# Reading Mutations in a Minibinder for an Arthrobacter DUF2383 Protein

The surface this binder covers is mostly helical, with small and nonpolar side chains lying among charged ones. It belongs to a DUF2383 domain-containing protein from Arthrobacter, and the 73-residue minibinder meets it with two helices. All structures and binding outcomes here are computer predictions, not measurements.

Target sequence: MPQTEPGRTPRHESLAAYLDDHLLGAETGVRLFKAARTTWEGTKYESVFADLVQQISDERDELETLILALGYQRSRIKKGLAWIGAVGGRLGPINPLSTGKGTTGQLELETLQSIVRAKECLYRTLLVLSAHDHRFHAPRIRELLKLAQDQQDAVAKVMEETVPSRFLA

Starting binder: SEEAFNRHQFYYSKFLYDQLARLKSHLEAEGLTPHNKEMISAIEDFQDVAKYIQGRYAALDPEFRKVYDEMFG

Here is the predicted structure of the unmutated complex.
Amino acid sequence: MPQTEPGRTPRHESLAAYLDDHLLGAETGVRLFKAARTTWEGTKYESVFADLVQQISDERDELETLILALGYQRSRIKKGLAWIGAVGGRLGPINPLSTGKGTTGQLELETLQSIVRAKECLYRTLLVLSAHDHRFHAPRIRELLKLAQDQQDAVAKVMEETVPSRFLA
Amino acid sequence: SEEAFNRHQFYYSKFLYDQLARLKSHLEAEGLTPHNKEMISAIEDFQDVAKYIQGRYAALDPEFRKVYDEMFG
């Protein structure tokens, strides 16, 4: 039987679920950004996406460490989804022939920005929590929040610079 | 509020799912090159996560459940 008083029920279940959702998103997000890195391979933007992959991979690992440090565990459903993500396809070393051109390239860049925006929401949430729980280290979270904003700006810059090649003759 | 939070989580996950569906459709129309297959596979994995999140919030609210069932049911 839980040993809680009326009106003081812990909200750790909601927070644990929220963090687990973002961990799954980060795992599949790394896959998506790796695929996007292939889109921009051989262009002057290659290093931008290589950096994004590395940063997002490191952040995924950091989030997992935080979740474990809080004493939370992944659900059975999340284990299954993580397995699905880990099975991600083996692809040959073939350069993209049609990806990145026209409106498909625009949709890709817009989608990547939206995914990082979701991660920014996580860090804004954790920053508020850090005022009430020192297990959330405010200086580090501020760095991560800034990085998420910079990542969105980096993808947006690629989008803006490639608009003429996409929509002009 | 908790309702506003749940609504945001449900509809933002739906937004991402729908954005990824549009990107996938464009890649399929271009043809299933090895790169397009890799991107589509990564998209589908992300869509599985987005659907899972939507499903969890759909269990909390009949409005979200109706939307979820229309998308996936």
């Amino acid at each position: 039987m839980p040993q809680t008083e009326p009106g003081r029920t812990p909200r750790h279940e909601s927070l644990a679920a929220y963090l687990d959702d973002h961990l799954l998103g980060a795992e599949t997000g790394v896959r998506l950004f790796k695929a996007a890195r292939t889109t921009w391979e051989g262009t002057k933007y290659e290093s931008v996406f290589a950096d994004l992959v590395q940063q997002i991979s490191d952040e995924r690992d950091e989030l997992e460490t935080l979740i474990l440090a809080l004493g939370y565990q992944r659900s059975r459903i999340k284990k299954g989804l993580a397995w699905i993500g880990a099975v991600g396809g083996r692809l040959g070393p073939i350069n993209p022939l049609s990806t990145g051109k026209g409106t498909t390239g625009q949709l890709e860049l817009e989608t990547l920005q939206s995914i990082v925006r979701a991660k920014e929401c996580l860090y804004r949430t954790l920053l508020v929590l850090s005022a009430h729980d020192h297990r959330f280290h405010a200086p580090r979270i501020r760095e991560l929040l800034k990085l998420a904003q910079d990542q969105q700006d980096a993808v947006a810059k690629v989008m803006e610079e490639t608009v003429p090649s996409r929509f002009l003759a | 509020s908790e309702e506003a939070f749940n609504r945001h989580q449900f509809y933002y996950s739906k937004f991402l799912y729908d954005q990824l569906a549009r990107l996938k459709s464009h890649l399929e129309a271009e043809g299933l090159t090895p790169h397009n297959k890799e991107m589509i596979s990564a998209i589908e994995d992300f869509q599985d996560v987005a659907k899972y999140i939507q499903g969890r919030y759909a269990a909390l609210d009949p409005e979200f459940r109706k939307v979820y069932d229309e998308m996936f049911g």

Binder helix 1 runs past target Y18, S114, T111 and T104, while helix 2 crosses target T39, R31, T28 and D21. Each step mutates the running best, initially the starting binder, and is compared with it.

## Step 1

Problem: What do L16M and L27G, both in binder helix 1, do to predicted binding?

Solution: It becomes far weaker, and neither mutation is kept. Binder L16 rests against target S114 and L27 against target T104, but the mutant cannot be placed reliably, so its contacts are unknown. Glycine removes a side chain and tends to loosen helices, a plausible but unproven cause.

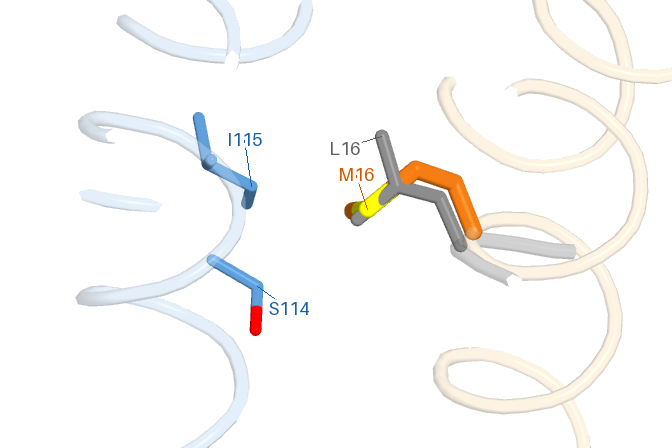
Binder L16M is shown by target S114 and I115, with the old side chain gray, the new one orange and target residues blue. Dashes in these pictures mark polar contacts in a single prediction; the text goes by what most predictions agree on, which may be fewer bonds.

## Step 2

Problem: How does the binder fare with H26Y in helix 1 and F46M in helix 2?

Solution: Computed binding goes down, so the running best stands. Tyrosine keeps the histidine's contacts with target T104 and L107 and adds T103. Methionine still meets target T28 and I115 but loses G29. A flat ring may cover that glycine's exposed backbone better than a flexible chain does.

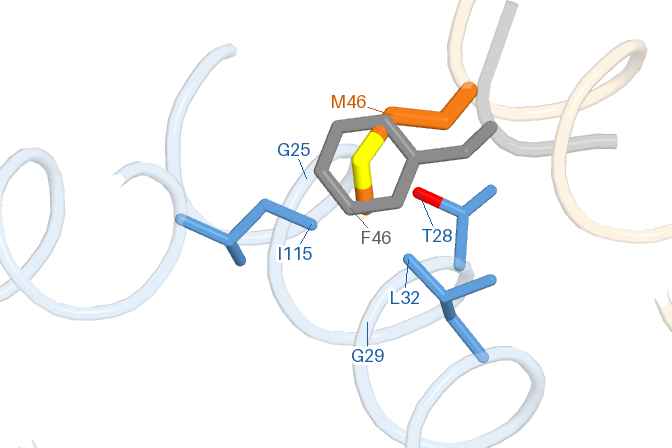
Binder F46M appears with target G25, T28, G29, L32 and I115.

## Step 3

Problem: What follows from F5L in helix 1 with D45N and Y57R in helix 2?

Solution: Predicted binding falls sharply, and all three are dropped. Binder residue 5 moves from target Y18 to T125, and R57 gains a salt bridge to target D21. Neutral N45 cannot keep the aspartate's salt bridge to target R31, which also loses binder S41 and A42. Disrupting that cluster may outweigh the new bridge.

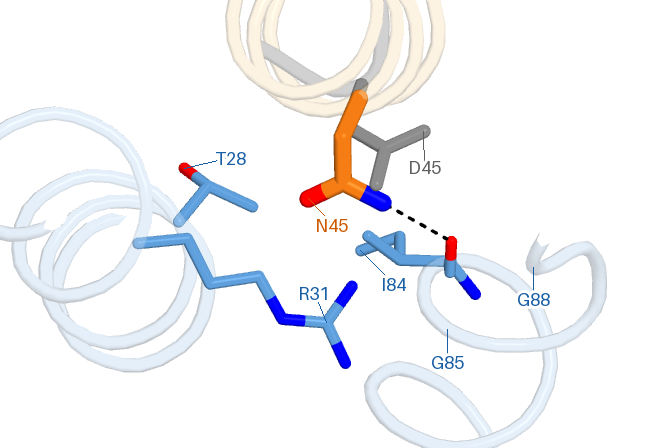
Binder D45N is drawn among target T28, R31, I84, G85 and G88.

## Step 4

Problem: What happens when Y52G and R56G remove two side chains from helix 2?

Solution: Computed binding is about the same, and the running best stays. The binder gives up Y52's packing on target L24 and K78 and R56's salt bridge to target D21. Meanwhile, binder F5 shifts to target R124 and T125, and H8 hydrogen-bonds to target R117. The lost contacts may be dispensable, or these gains may offset them.

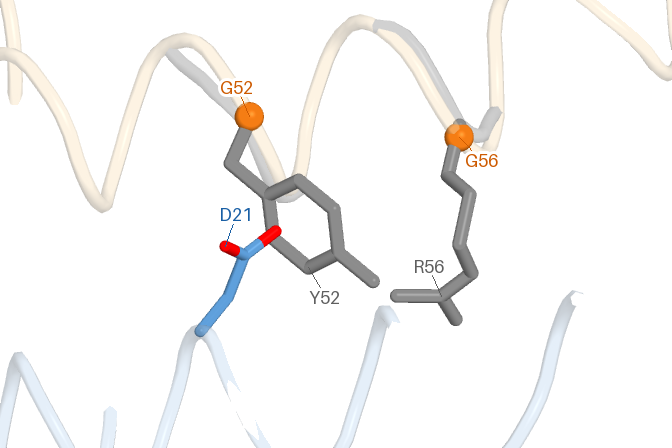
Y52G and R56G are shown near target D21, with the old binder laid onto the new pose.

## Step 5

Problem: What is the effect of P34Y, S41Y and D48L along helix 2?

Solution: Predicted binding is stronger, and all three enter the running best. Binder residue 34 has no lasting target contact either way. Residue 41 trades a hydrogen bond to target R31 for packing on R90. L48 reaches target W83, I84 and V87, a nonpolar patch the aspartate leaves unused. Leucine suits such a patch, though this step cannot assign the credit.

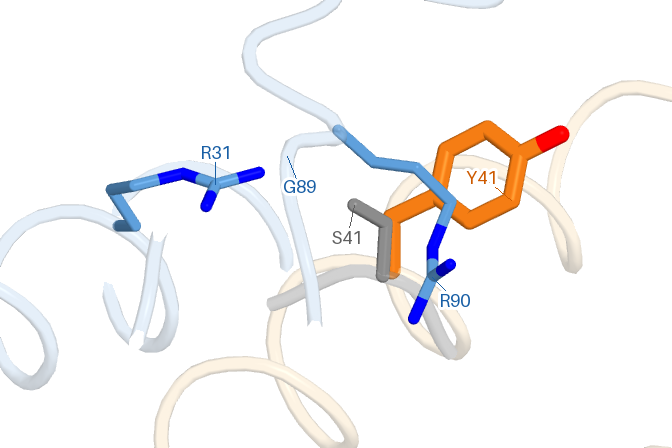
Binder S41Y is seen with target R31, G89 and R90.

## Step 6

Problem: How do Q9N and L23W in helix 1 affect the interface?

Solution: Computed binding goes up, and both are carried forward. The shorter N9 only grazes target Y18, where glutamine packs. Binder L23 lies on target L107 and E108, whereas W23 spans L32, E108, T111 and L112. The large ring probably fills the space between target helices more fully, although it is not tested alone.

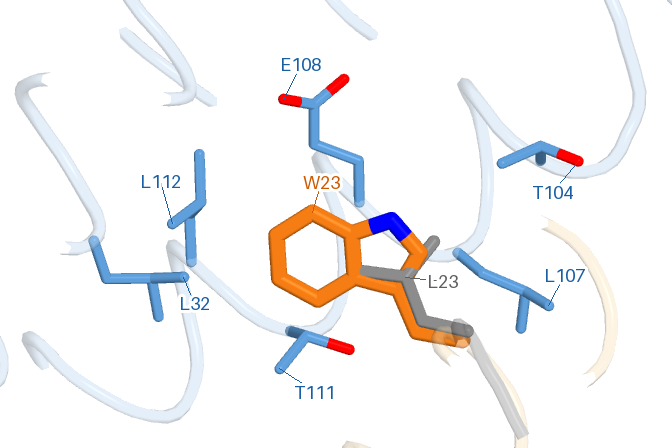
Binder L23W is pictured with target L32, T104, L107, E108, T111 and L112.

## Step 7

Problem: Where do Y41W and L48P, both in helix 2, leave the design?

Solution: Predicted binding is weaker, and the pair is discarded. In the running best's current pose, neither Y41 nor L48 holds a consistent target contact. W41 reaches target G89 and R90, while P48 just brushes L81. Proline interrupts a helix's backbone hydrogen bonding, which could explain the decline.

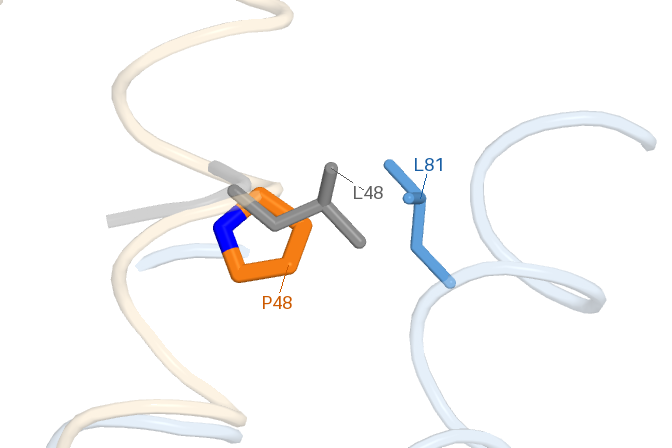
Binder L48P is shown beside target L81.

## Step 8

Problem: What comes of placing small polar residues in helix 1 through L16N and H26S?

Solution: Computed binding drops steeply, so neither is retained. N16 replaces leucine's packing on target S114 and I115 with a hydrogen bond to S114. S26 hydrogen-bonds to target T104 but loses histidine's contact with L107. The new bonds apparently do not repay the lost nonpolar coverage.

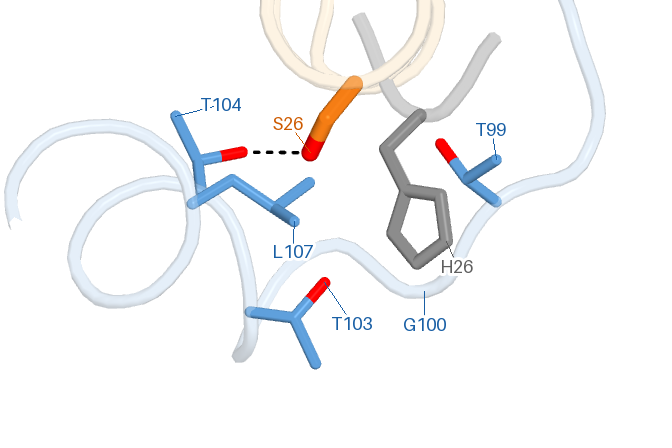
Binder H26S appears with target T99, G100, T103, T104 and L107.

## Step 9

Problem: How does the design respond to L16F in helix 1 and E38G in helix 2?

Solution: Predicted binding is much weaker, leaving the running best unchanged. F16 keeps leucine's contacts with target S114 and I115 and adds A118. Neither glutamate nor glycine at binder position 38 engages the target firmly, but nearby H35 loses target T38. The contacts do little to explain so large a fall; crowding or a loosened helix might contribute.

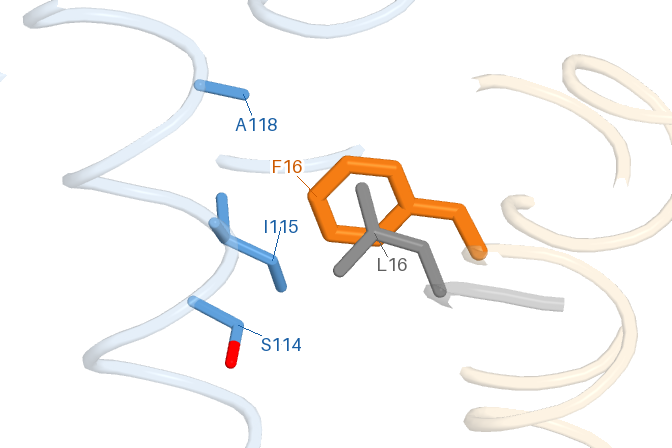
Binder L16F is drawn against target S114, I115 and A118.

## Step 10

Problem: What results from F15T in helix 1 plus D45Q and Y57R in helix 2?

Solution: Computed binding goes far down, and the set is rejected. Beforehand, binder F15 leans on target S114, D45 pairs with target R31, and Y57 skims target Y18 and D21. The mutant has no dependable pose. Like step 3, it neutralizes position 45 and introduces R57, so those effects cannot be separated.

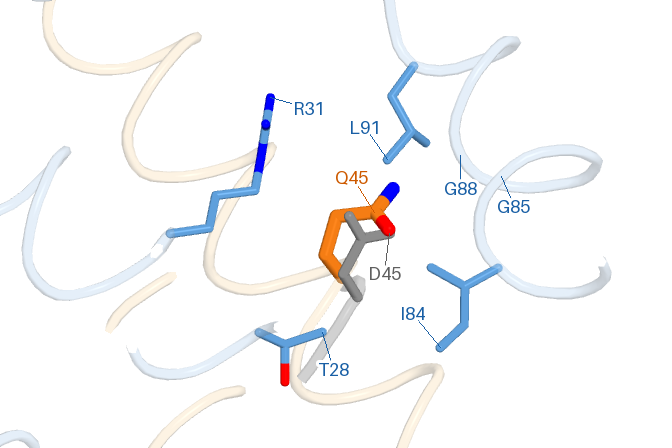
Binder D45Q is shown with target T28, R31, I84, G85, G88 and L91.

## Step 11

Problem: What do F15Y in helix 1 and D45E in helix 2 change?

Solution: Predicted binding holds roughly level, and the running best remains. Y15 keeps the ring against target S114 and adds a hydrogen bond to it. E45 preserves the salt bridge to target R31 and packs on T28 and I84, while binder H35 loses target T38 and T39. Either acid appears able to serve the arginine.

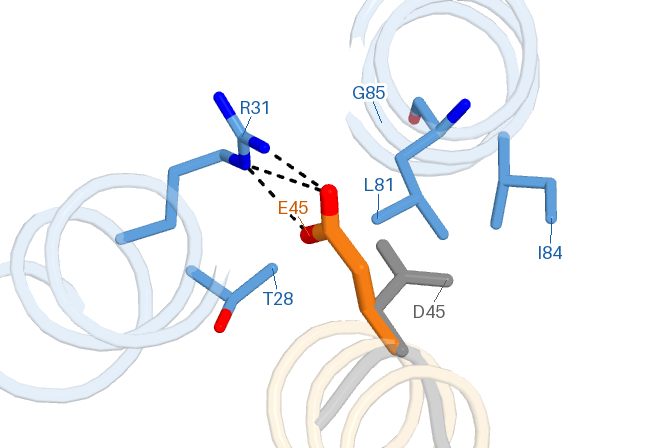
Binder D45E sits among target T28, R31, L81, I84 and G85.

## Step 12

Problem: What is the outcome of R22Q in helix 1 with I53K in helix 2?

Solution: Predicted binding weakens greatly, and both are set aside. Q22 settles on target L107, which arginine hardly reaches. K53 touches target D21 as isoleucine does, but forms no salt bridge despite the opposite charges. Binder Y12 and F15 also lose their packing on target S114. Partly burying an unpaired lysine may be costly, though the cause is uncertain.

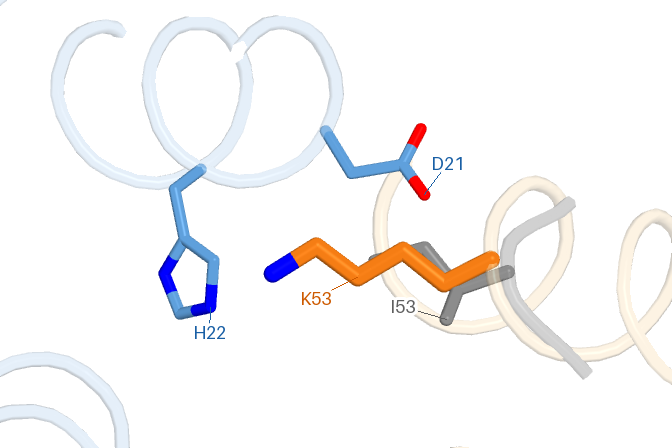
Binder I53K is seen near target D21 and H22.

## Step 13

Problem: What happens when Y34P and Y41S restore two starting residues in helix 2?

Solution: Computed binding rises, making this the running best. Neither tyrosine has a persistent target contact, nor does P34. S41 regains its hydrogen bond to target R31, binder E38 forms a salt bridge to it, and binder A42 packs against it. The small serine plausibly lets the helix close around the arginine, and proline may suit the helix's start.

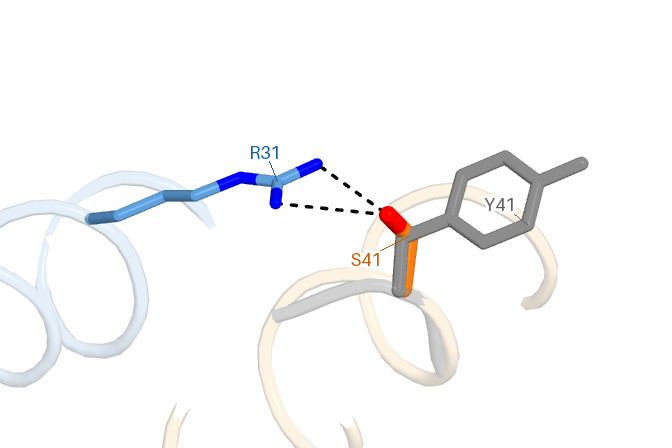
Y41S is shown by target R31, with the old binder laid onto the new pose.

## Step 14

Problem: How do H8K and H26Y in helix 1 and A42D in helix 2 play out?

Solution: Computed binding suffers a large drop, and none is adopted. K8 loses histidine's faint contact with target C121. Y26 still packs on target T104 and L107 but lacks H26's hydrogen bonds to target T103 and the T99 backbone. D42 keeps alanine's packing on target R31 and L32 and bridges to R31, while binder E38 loses its own bridge. The acids may compete, and a charge beside leucine is probably unfavorable.

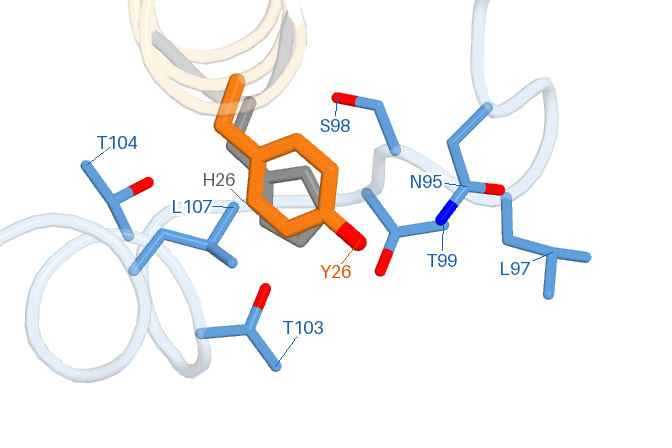
Binder H26Y appears with target N95, L97, S98, T99, T103, T104 and L107.

## Step 15

Problem: What does adding positive charge to helix 1 through F5K and E30R do?

Solution: Predicted binding is far weaker, so the running best stands. K5 abandons the phenylalanine's contact with target Y18. R30 trades glutamate's hydrogen bond to target T104 for one to the K101 backbone. Binder L27 also leaves target T104, and binder E2 loses its salt bridge to target R11, suggesting that both ends of the helix loosen.

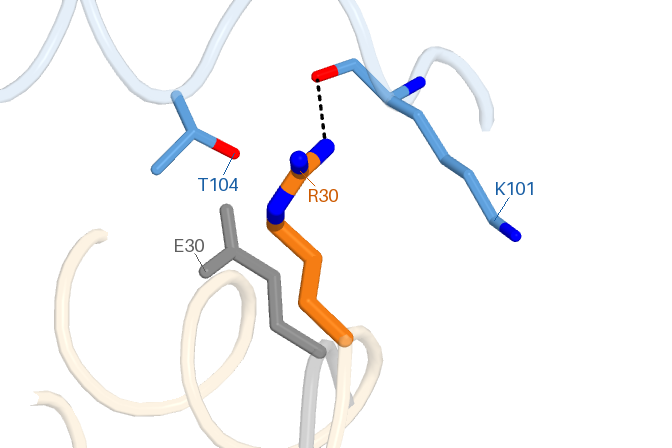
Binder E30R is drawn with target K101 and T104.

## Step 16

Problem: What follows from N9I in helix 1 and F46W in helix 2?

Solution: Computed binding falls a long way, and both are dropped. I9 packs on target Y18, which asparagine only grazes. W46 keeps target G25, T28 and I115, adds L32 and a hydrogen bond to the G25 backbone, but loses G29. Binder E2, F15 and R56 lose contacts too, so the bulkier ring may unseat the binder.

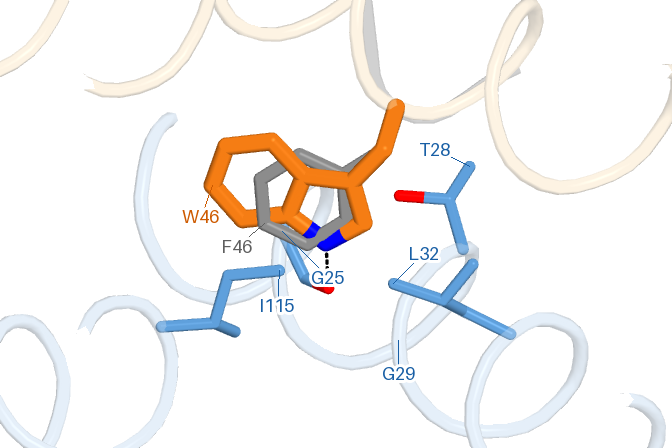
Binder F46W is pictured with target G25, T28, G29, L32 and I115.

## Step 17

Problem: How does the binder fare with D45E and L48G in helix 2?

Solution: Predicted binding is essentially unchanged, and the running best is retained. E45 matches aspartate's packing on target T28 and salt bridge to R31. G48 gives up leucine's contact with target I84, suggesting that this contact is not essential.

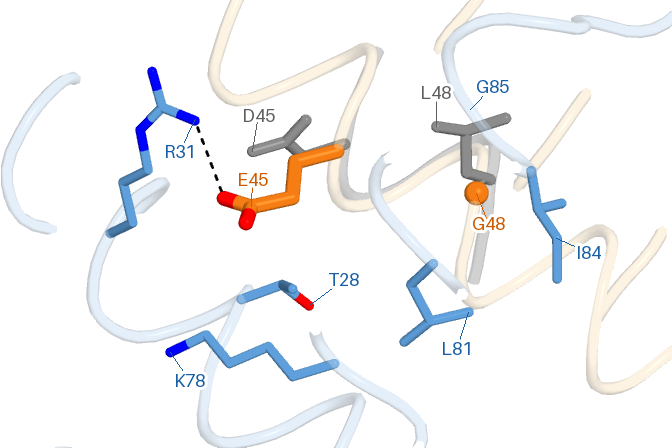
Binder D45E and L48G are shown with target T28, R31, K78, L81, I84 and G85.

## What this target wants

The best design overall comes from step 13. It carries Q9N, L23W and D48L, and its predicted binding is far stronger than the start's, with a confidently modelled interface.

Final binder: SEEAFNRHNFYYSKFLYDQLARWKSHLEAEGLTPHNKEMISAIEDFQLVAKYIQGRYAALDPEFRKVYDEMFG

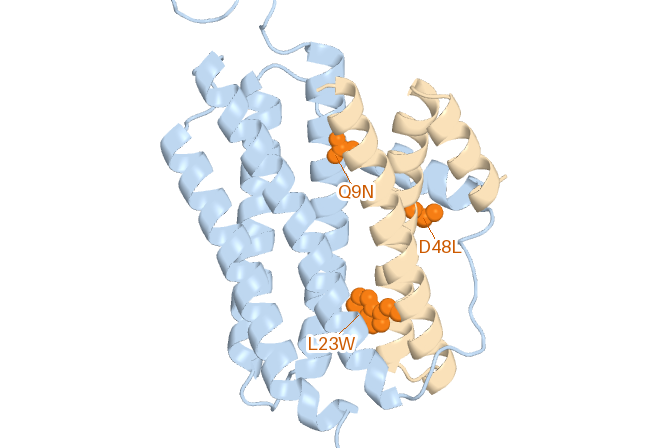
The whole final complex shows the target in pale blue, the binder in pale orange and side chains differing from the start as orange spheres.

Because mutations come in groups, single-position preferences are inferences. In binder helix 1, the predictions favor tryptophan at 23 between target L32 and T111, leucine at 16 against target S114 and I115, and phenylalanine at 5 on target Y18. Around target T104, they favor binder H26, L27 and E30, combining packing with hydrogen bonds.

In binder helix 2, they favor phenylalanine at 46 over target G25 and G29, and isoleucine at 53. Target R31 appears best served by an acid at binder position 45, supported by E38 and the small S41 and A42. Binder positions 48, 52 and 56 look more forgiving.

The predictions argue against neutralizing binder position 45, resizing 16 or 46, adding charge at 42 or 53, and putting proline in mid-helix. Extra contacts alone do not assure stronger predicted binding.